# Interface review of a nanobody against a putative thiamine-phosphate diphosphorylase

The starting design was a 123-residue nanobody modelled against a putative thiamine-phosphate diphosphorylase from Clostridia. All structures and binding outcomes here were computed, with no measurements behind them.

Target: MINKMNCNNAAVAGNTGNLANSADVVRNENVVCNANIVCVTNRKLVKAYEENGSFLPFLEKIKAAAKKKPAFIILREKDLQPDDYKELAKKVFEICDGEKLSCVLHYFYREAIELGAKKIHLPLHILEDMTEDEKKCFDVIGVSTHSVEDARRAKELGASYITAGHVFATDCKKGLAPRGLQFLADVCDSVDIDVYAIGGISENNMKQCIGRGAKGVCMMSGFMR

Starting binder: EVQLVESGGGLVQPGGSLRLSCAASGFTISGNHMSWVRQAPGKGLEWIGTIYDSGSTEYNPSLKSLVTISRDNSKNTLYLQMNSLRAEDTATYYCAAQDPESYFDENYAPDYWGQGTTVTVSS

The two are predicted to dock like this:
């Protein structure tokens, strides 16, 4: 499976004892801990990388993220050249192996096949174009989706898990309406595979996502900045 | 260099129809979410709808019966068809592009905007 770690010793009974008491049985389903959070990378959010282009600070951020024991890491650096992504992936695999954390490659499925990687995350349109032989190379295929129709299509095409977004608004104004928690619930009801919520995720709203059926959430800035 | 250029705006009579285009360069629209947004004079931005990278669409419920978003991936062009236009549809119309996975960033925002094309609905 993708996630080798459970919510390690996340105490339900901490200083939020009232919450723990009111949700004891349901709390295991509604408690958010790092094992419910997927770390998604973005080297451009790492200040030292932005300043000088060195991958070393980025790799240190990945190691720090891995020590926090997220569900898994998605190595999302799709603006790299394929060969550069491939070389980066080798280094990230070493870090993740040392921390006993799954690393899911992203977008560059041909390079992932060459590396013998078994886990890939893809936009739906990329999955639509893959052959069955190419898909068979992976044990785990994650897919980005933005509607119930997309979620069903992703499952039909062989997705092992999906992301559903965007659930919440951000402080950045923008003319993009959030889809809301009912959308997330509808996606979770429409498929029998794990769903991770994306878009406007914060510590204050993660539990709501779990409560509507999501397996977890994705975060990027919270790990990379 | 990424560029989005809207066209097709102009003066139209109430009840009329208009088709707007947004030509994209520097990236492919098929790999992105493409949205139409408008801004009436003195007002804030109003989302019209989005065509997702998958090809599925979502619309502002208040506008759904009046608009259709489509794309031609071979021409790298996004379209907005508007029907039964009213004076309140007078606005500057923008297209916007967003990486479908930028929502992984909890502080997401659209990546690119066009310069806009103006539609005036007046008799």
């Amino acid at each position: 499976m993708i996630n080798k770690m459970n919510c390690n010793n996340a105490a339900v009974a901490g200083n939020t004892g009232n919450l723990a008491n009111s949700a004891d049985v349901v709390r295991n389903e509604n408690v958010v801990c790092n094992a419910n959070i997927v770390c998604v990378t973005n080297r451009k959010l790492v200040k030292a990388y932005e300043e000088n282009g060195s991958f070393l600070p980025f790799l240190e951020k990945i190691k720090a993220a891995a020590k926090k024991k997220p569900a898994f890491i998605i190595l999302r650096e799709k603006d790299l050249q394929p060969d550069d992504y491939k070389e980066l992936a080798k280094k990230v695999f070493e870090i993740c192996d040392g921390e006993k954390l799954s690393c899911v490659l992203h977008y560059f499925y041909r390079e992932a096949i060459e590396l013998g990687a078994k886990k890939i995350h893809l936009p739906l349109h990329i999955l639509e174009d893959m052959t069955e032989d190419e898909k068979k190379c992976f044990d785990v295929i994650g897919v980005s989706t933005h509607s119930v129709e997309d979620a069903r299509r992703a499952k039909e095409l062989g997705a092992s898990y999906i992301t559903a977004g965007h659930v919440f608004a951000t402080d950045c104004k923008k003319g993009l309406a959030p889809r809301g928690l009912q959308f997330l619930a509808d996606v979770c009801d429409s498929v029998d595979i794990d769903v991770y919520a994306i878009g406007g995720i914060s510590e204050n709203n993660m539990k709501q996502c779990i409560g509507r059926g999501a397996k977890g959430v994705c975060m990027m800035s919270g790990f990379m900045r | 260099e990424v560029q989005l250029v809207e066209s097709g705006g102009g003066l139209v009579q109430p009840g009329g129809s208009l088709r707007l285009s947004c030509a994209a360069s520097g990236f492919t629209i098929s790999g992105n979410h493409m949205s139409w947004v408008r801004q009436a004079p003195g007002k804030g931005l109003e989302w019209i709808g989005t065509i997702y990278d998958s090809g599925s669409t979502e619309y502002n419920p208040s506008l759904k019966s009046l608009v259709t978003i489509s794309r031609d991936n071979s021409k790298n062009t996004l379209y907005l068809q508007m029907n039964s236009l009213r004076a309140e549809d007078t606005a500057t119309y923008y297209c916007a592009a967003q990486d479908p996975e930028s929502y992984f960033d909890e502080n997401y925002a659209p990546d690119y905007w066009g310069q806009g094309t103006t539609v005036t609905v007046s008799s």

Numbering runs sequentially along each chain, without an antibody scheme. The binder's CDR3 set F104 among target V40, I74, I198 and C218, and Y103 against target H146, H166 and I198. Its acidic D99 paired with target R76 and K78, while E101, D105 and E106 supplied hydrogen bonds. CDR2 met target H125, D150 and R179, and framework W47 lay against target G175 and A177.

## CDR2 and its partners in the other loops

With D53E+E58D+Q98H, the binder was predicted to bind more loosely than the starting design, the initial reference. Binder E53 still hydrogen-bonded to target H125, and D58 still paired with target R179. However, H98 lost a faint contact with target L176, and binder E101 and F104 lost some packing. No single swap could be blamed.

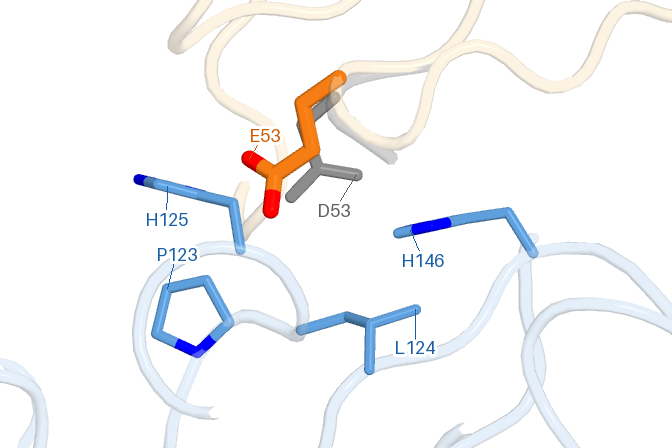
Binder D53E is shown near target H125 and H146, with the old side chain gray, the new one orange and target residues blue. In every panel, a dashed line is a polar contact in that particular model; the description keeps to bonds found in a majority of the models.

Grafting E58D+Y108D onto the reference left its predicted grip about unchanged, and the mutant was not kept. Binder D58 retained the salt bridge to target R179. Y108 had rested against target H166, T170 and G199, whereas D108 offered only a backbone hydrogen bond to target K174. The contacts did not explain why losing the ring cost so little.

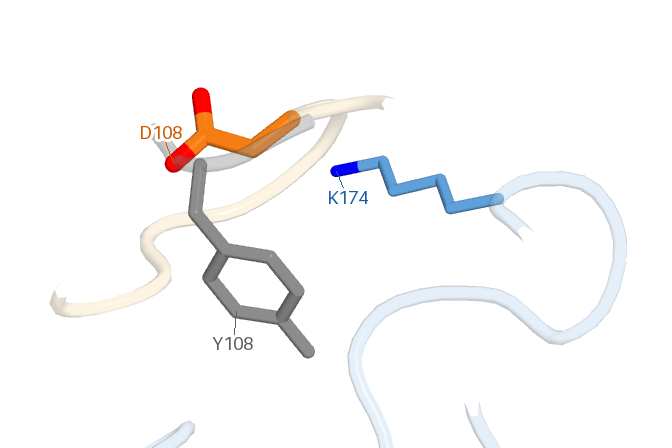
Y108D is shown beside target K174, with the old binder laid onto the new pose.

S35M+D53S rendered the binder far weaker in predicted binding. Binder S35 had only grazed target L176, while D53 had hydrogen-bonded to target H125. The mutant could not be placed reliably. Serine may have been too short to reach the histidine, or methionine too bulky for its site.

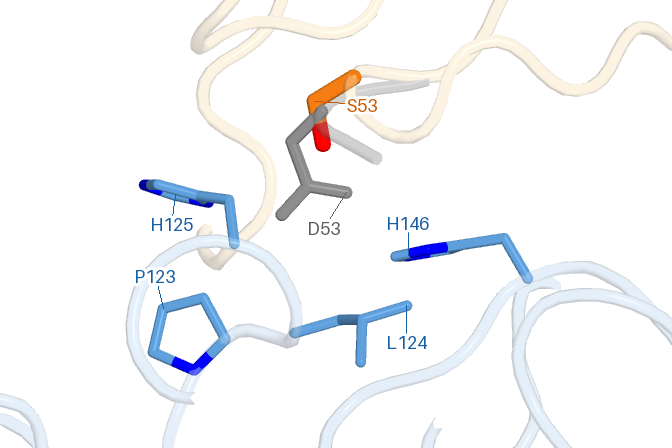
D53S is shown with target P123, L124, H125 and H146.

## CDR3 and the surrounding polar contacts

Introduced into the reference, G31N+Y103R was a large setback for predicted binding, leaving no dependable model of the complex. Binder G31 had merely brushed target H125, but Y103 had fitted against target H146, H166 and I198. A flexible, charged arginine plausibly suited that surface less than a flat ring did.

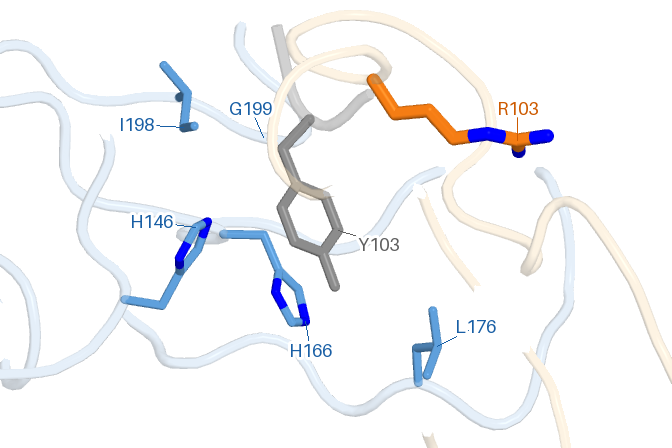
Y103R is shown near target H146, H166 and I198, with the mutant laid onto the earlier pose.

Once Y52F+E106R was introduced, the binder was expected to bind more loosely, and its placement became uncertain. Phenylalanine removed the hydroxyl that had bonded to target R179. Binder E106 had accepted hydrogen bonds from the backbone of target M220, S221 and G222. Such runs of amides often cradle anions, so arginine was probably a poor match.

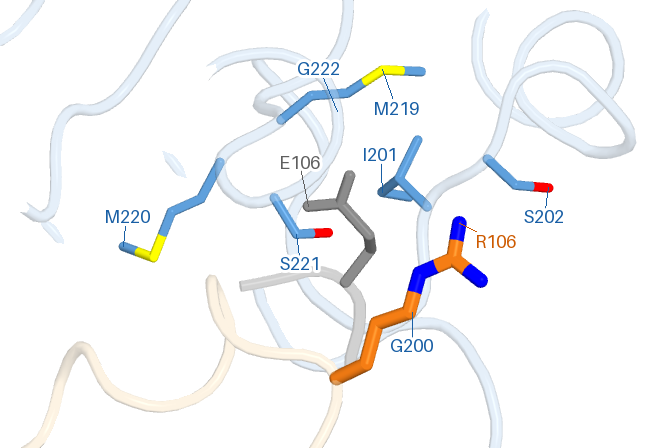
E106R is shown beside target M220, S221 and G222.

Adding D53N+E101D+Y103M greatly loosened the modelled grip, and no trustworthy pose emerged. The swaps removed a charge beside target H125, shortened the acid that had reached target H106 and S144, and replaced the ring against target H166. Any of these could have contributed.

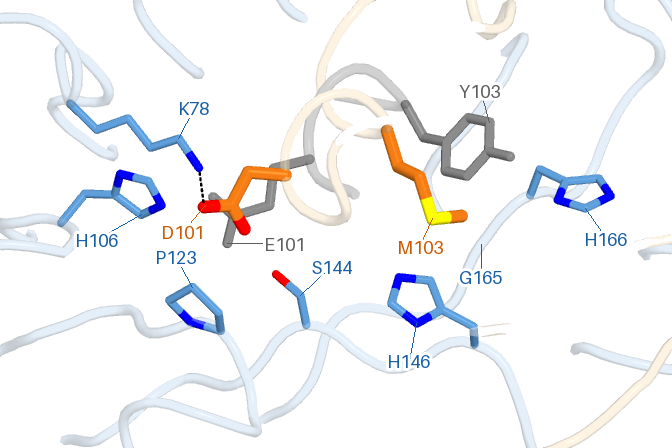
E101D+Y103M is shown with target H106, S144, H146 and H166.

E58D+D105E made the binder more potent in predicted binding, and this mutant became the reference. Binder D58 preserved the pairing with target R179. E105 stayed against target M220 but traded the aspartate's hydrogen bond to target S221 for a salt bridge with target R76. Glutamate's longer reach was a plausible source of the gain, although that swap was not tested alone.

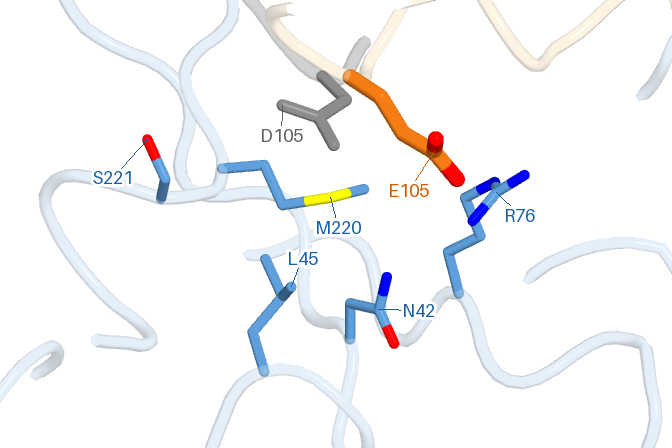
D105E is shown with target R76, M220 and S221.

## Aromatic positions and their neighbours

G31D+P100Y+Y103F was an improvement for predicted binding, and all three swaps were carried forward. Binder D31 gained a hydrogen bond to target H125. Y100 leaned on target K78, Y107 and P123, replacing proline's backbone bond to target H146. F103 gave up the hydrogen bond to target H166 but kept the ring contacts and added target L176. The credit could not be divided among them.

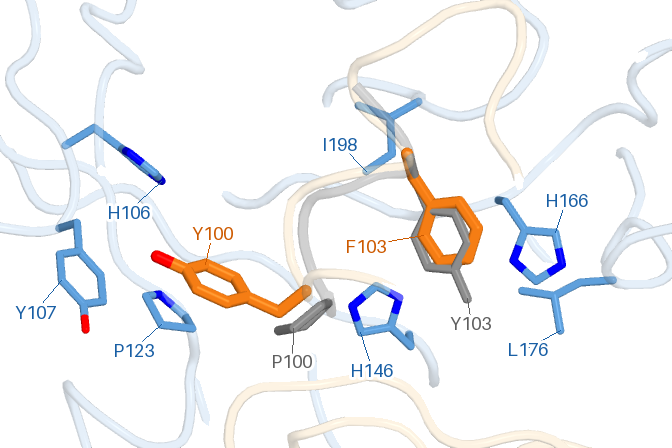
P100Y+Y103F is shown with target Y107, P123, H166 and L176.

With S54N+D58W+F104W, the binder was predicted to bind far more loosely and had no reliable placement. Binder S54 had hydrogen-bonded to target D150, and D58 had paired with target R179, a salt bridge tryptophan cannot make. F104 had occupied a largely hydrophobic pocket that a larger ring may have overfilled.

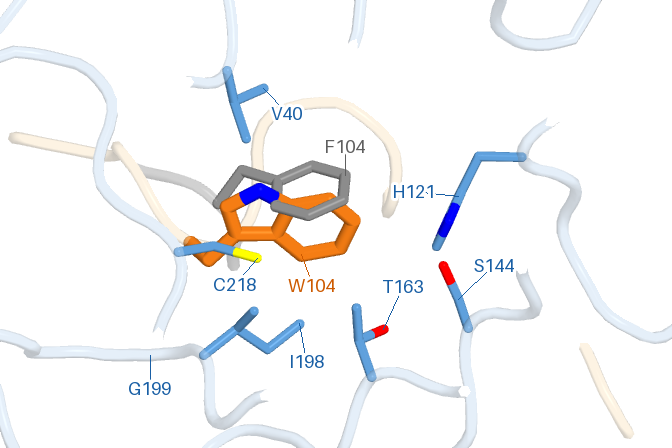
F104W is shown among target V40, H121, I198 and C218, with the mutant laid onto the earlier pose.

Grafting T50S+Y52V+F103H onto the reference sharply weakened its computed grip. Binder T50 had touched target L176, while Y52 and F103 had both lain against target H146 and H166. Smaller or more polar replacements probably covered this surface less well, though the mutant's pose was too uncertain to show it.

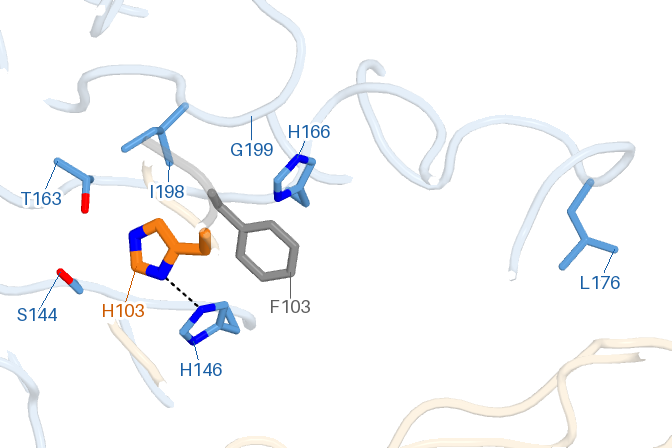
F103H is shown with target H146, H166, L176 and I198.

D99L+Y100V rendered the binder much less potent in predicted binding, again without a dependable pose. Leucine removed the charge that had paired with target K78, and valine removed the ring beside target Y107 and P123. Leaving the lysine without its partner was one plausible cause.

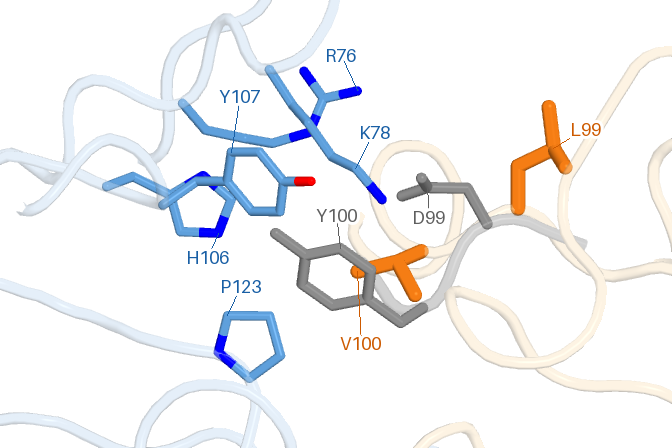
D99L+Y100V is shown with target R76, K78, Y107 and P123.

Y52F+F103Y was roughly neutral for predicted binding, so the reference stood. Binder F52 kept its ring against target H146 and H166 but lost the hydrogen bond to target R179, while Y103 regained one to target H166. Either the hydroxyls mattered little or their effects cancelled.

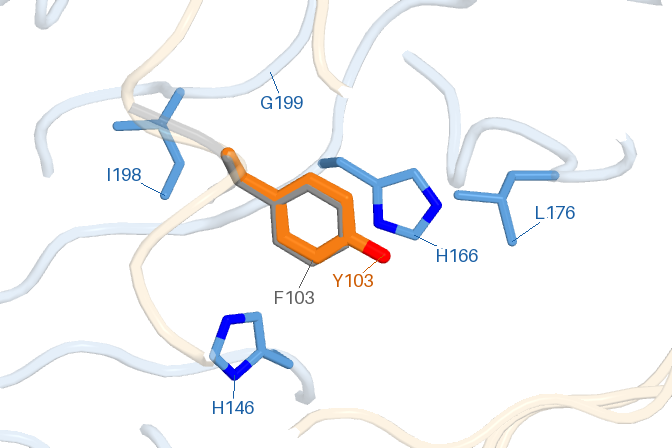
F103Y is shown with target H146, H166 and G199.

## The base of CDR3 and the edge of CDR1

With Q98F+Y100A, the binder was predicted to bind more tightly, and both swaps entered the reference. Binder F98 met target L176, as glutamine had, but offered a more hydrophobic surface. A100 gave up most of tyrosine's packing, suggesting that ring was dispensable. Elsewhere, binder V37 reached target G175, and binder S56 bonded to target S147.

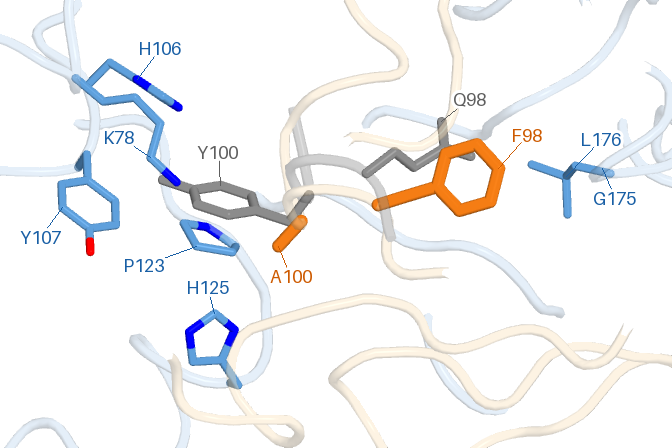
Q98F+Y100A is shown with target Y107, P123, G175 and L176.

Adding S30E+F98D greatly loosened the predicted grip. Binder E30 made fuller contact with target H125, and D98 exchanged the contact with target L176 for a salt bridge to target K173. Binder Y52 also lost touch with target H166. The new charge pair apparently did not repay the lost packing, although S30E could have shared the blame.

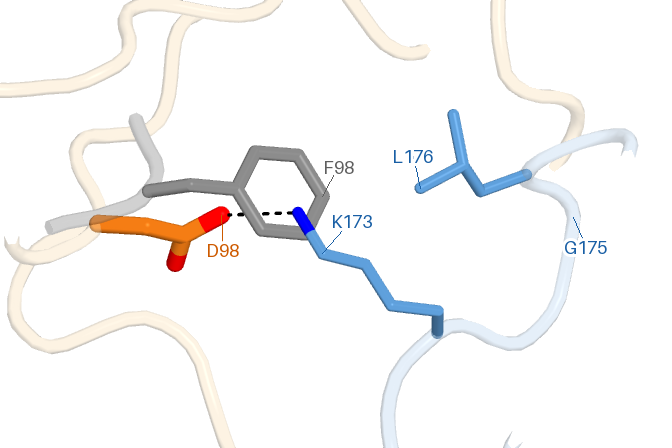
F98D is shown with target K173, G175 and L176.

## The interface as a whole

The best design carried G31D+E58D+Q98F+P100A+Y103F+D105E. It was predicted to bind far better than the start, with a confidently modelled interface.

Final binder: EVQLVESGGGLVQPGGSLRLSCAASGFTISDNHMSWVRQAPGKGLEWIGTIYDSGSTDYNPSLKSLVTISRDNSKNTLYLQMNSLRAEDTATYYCAAFDAESFFEENYAPDYWGQGTTVTVSS

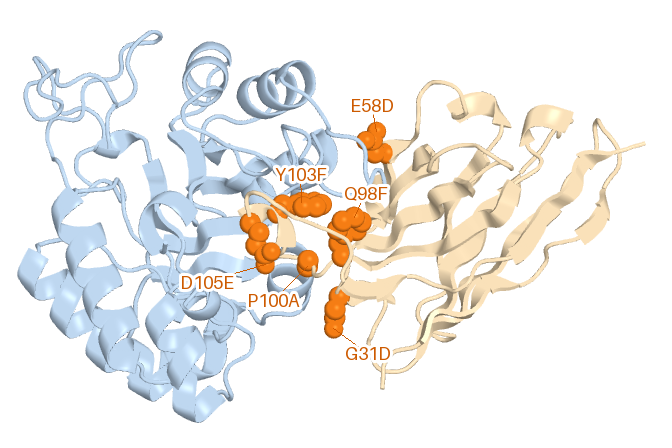
The final complex is shown with the target pale blue, the binder pale orange and side chains that differ from the start as orange spheres.

The predictions favored a hydrophobic CDR3 core: binder F104 in the pocket around target V40 and I198, phenylalanine or tyrosine at 103 beside target H146 and H166, and F98 against target L176. A ring at binder 52 covered the same histidines, while alanine sufficed at 100.

Around that core, they favored acids. Binder D58, D99 and E105 paired with target R179, K78 and R76, respectively. Binder D31 and D53 bonded to target H125, binder E101 to target H106 and S144, and binder E106 to the target backbone around S221.

Mutants fared worse in prediction when they put arginine at binder 103 or 106, methionine or histidine at 103, tryptophan at 58 and 104, or aspartate at 98, or when they replaced D53 or D99. Because every mutant combined swaps, these are choices to treat with caution rather than individually established penalties.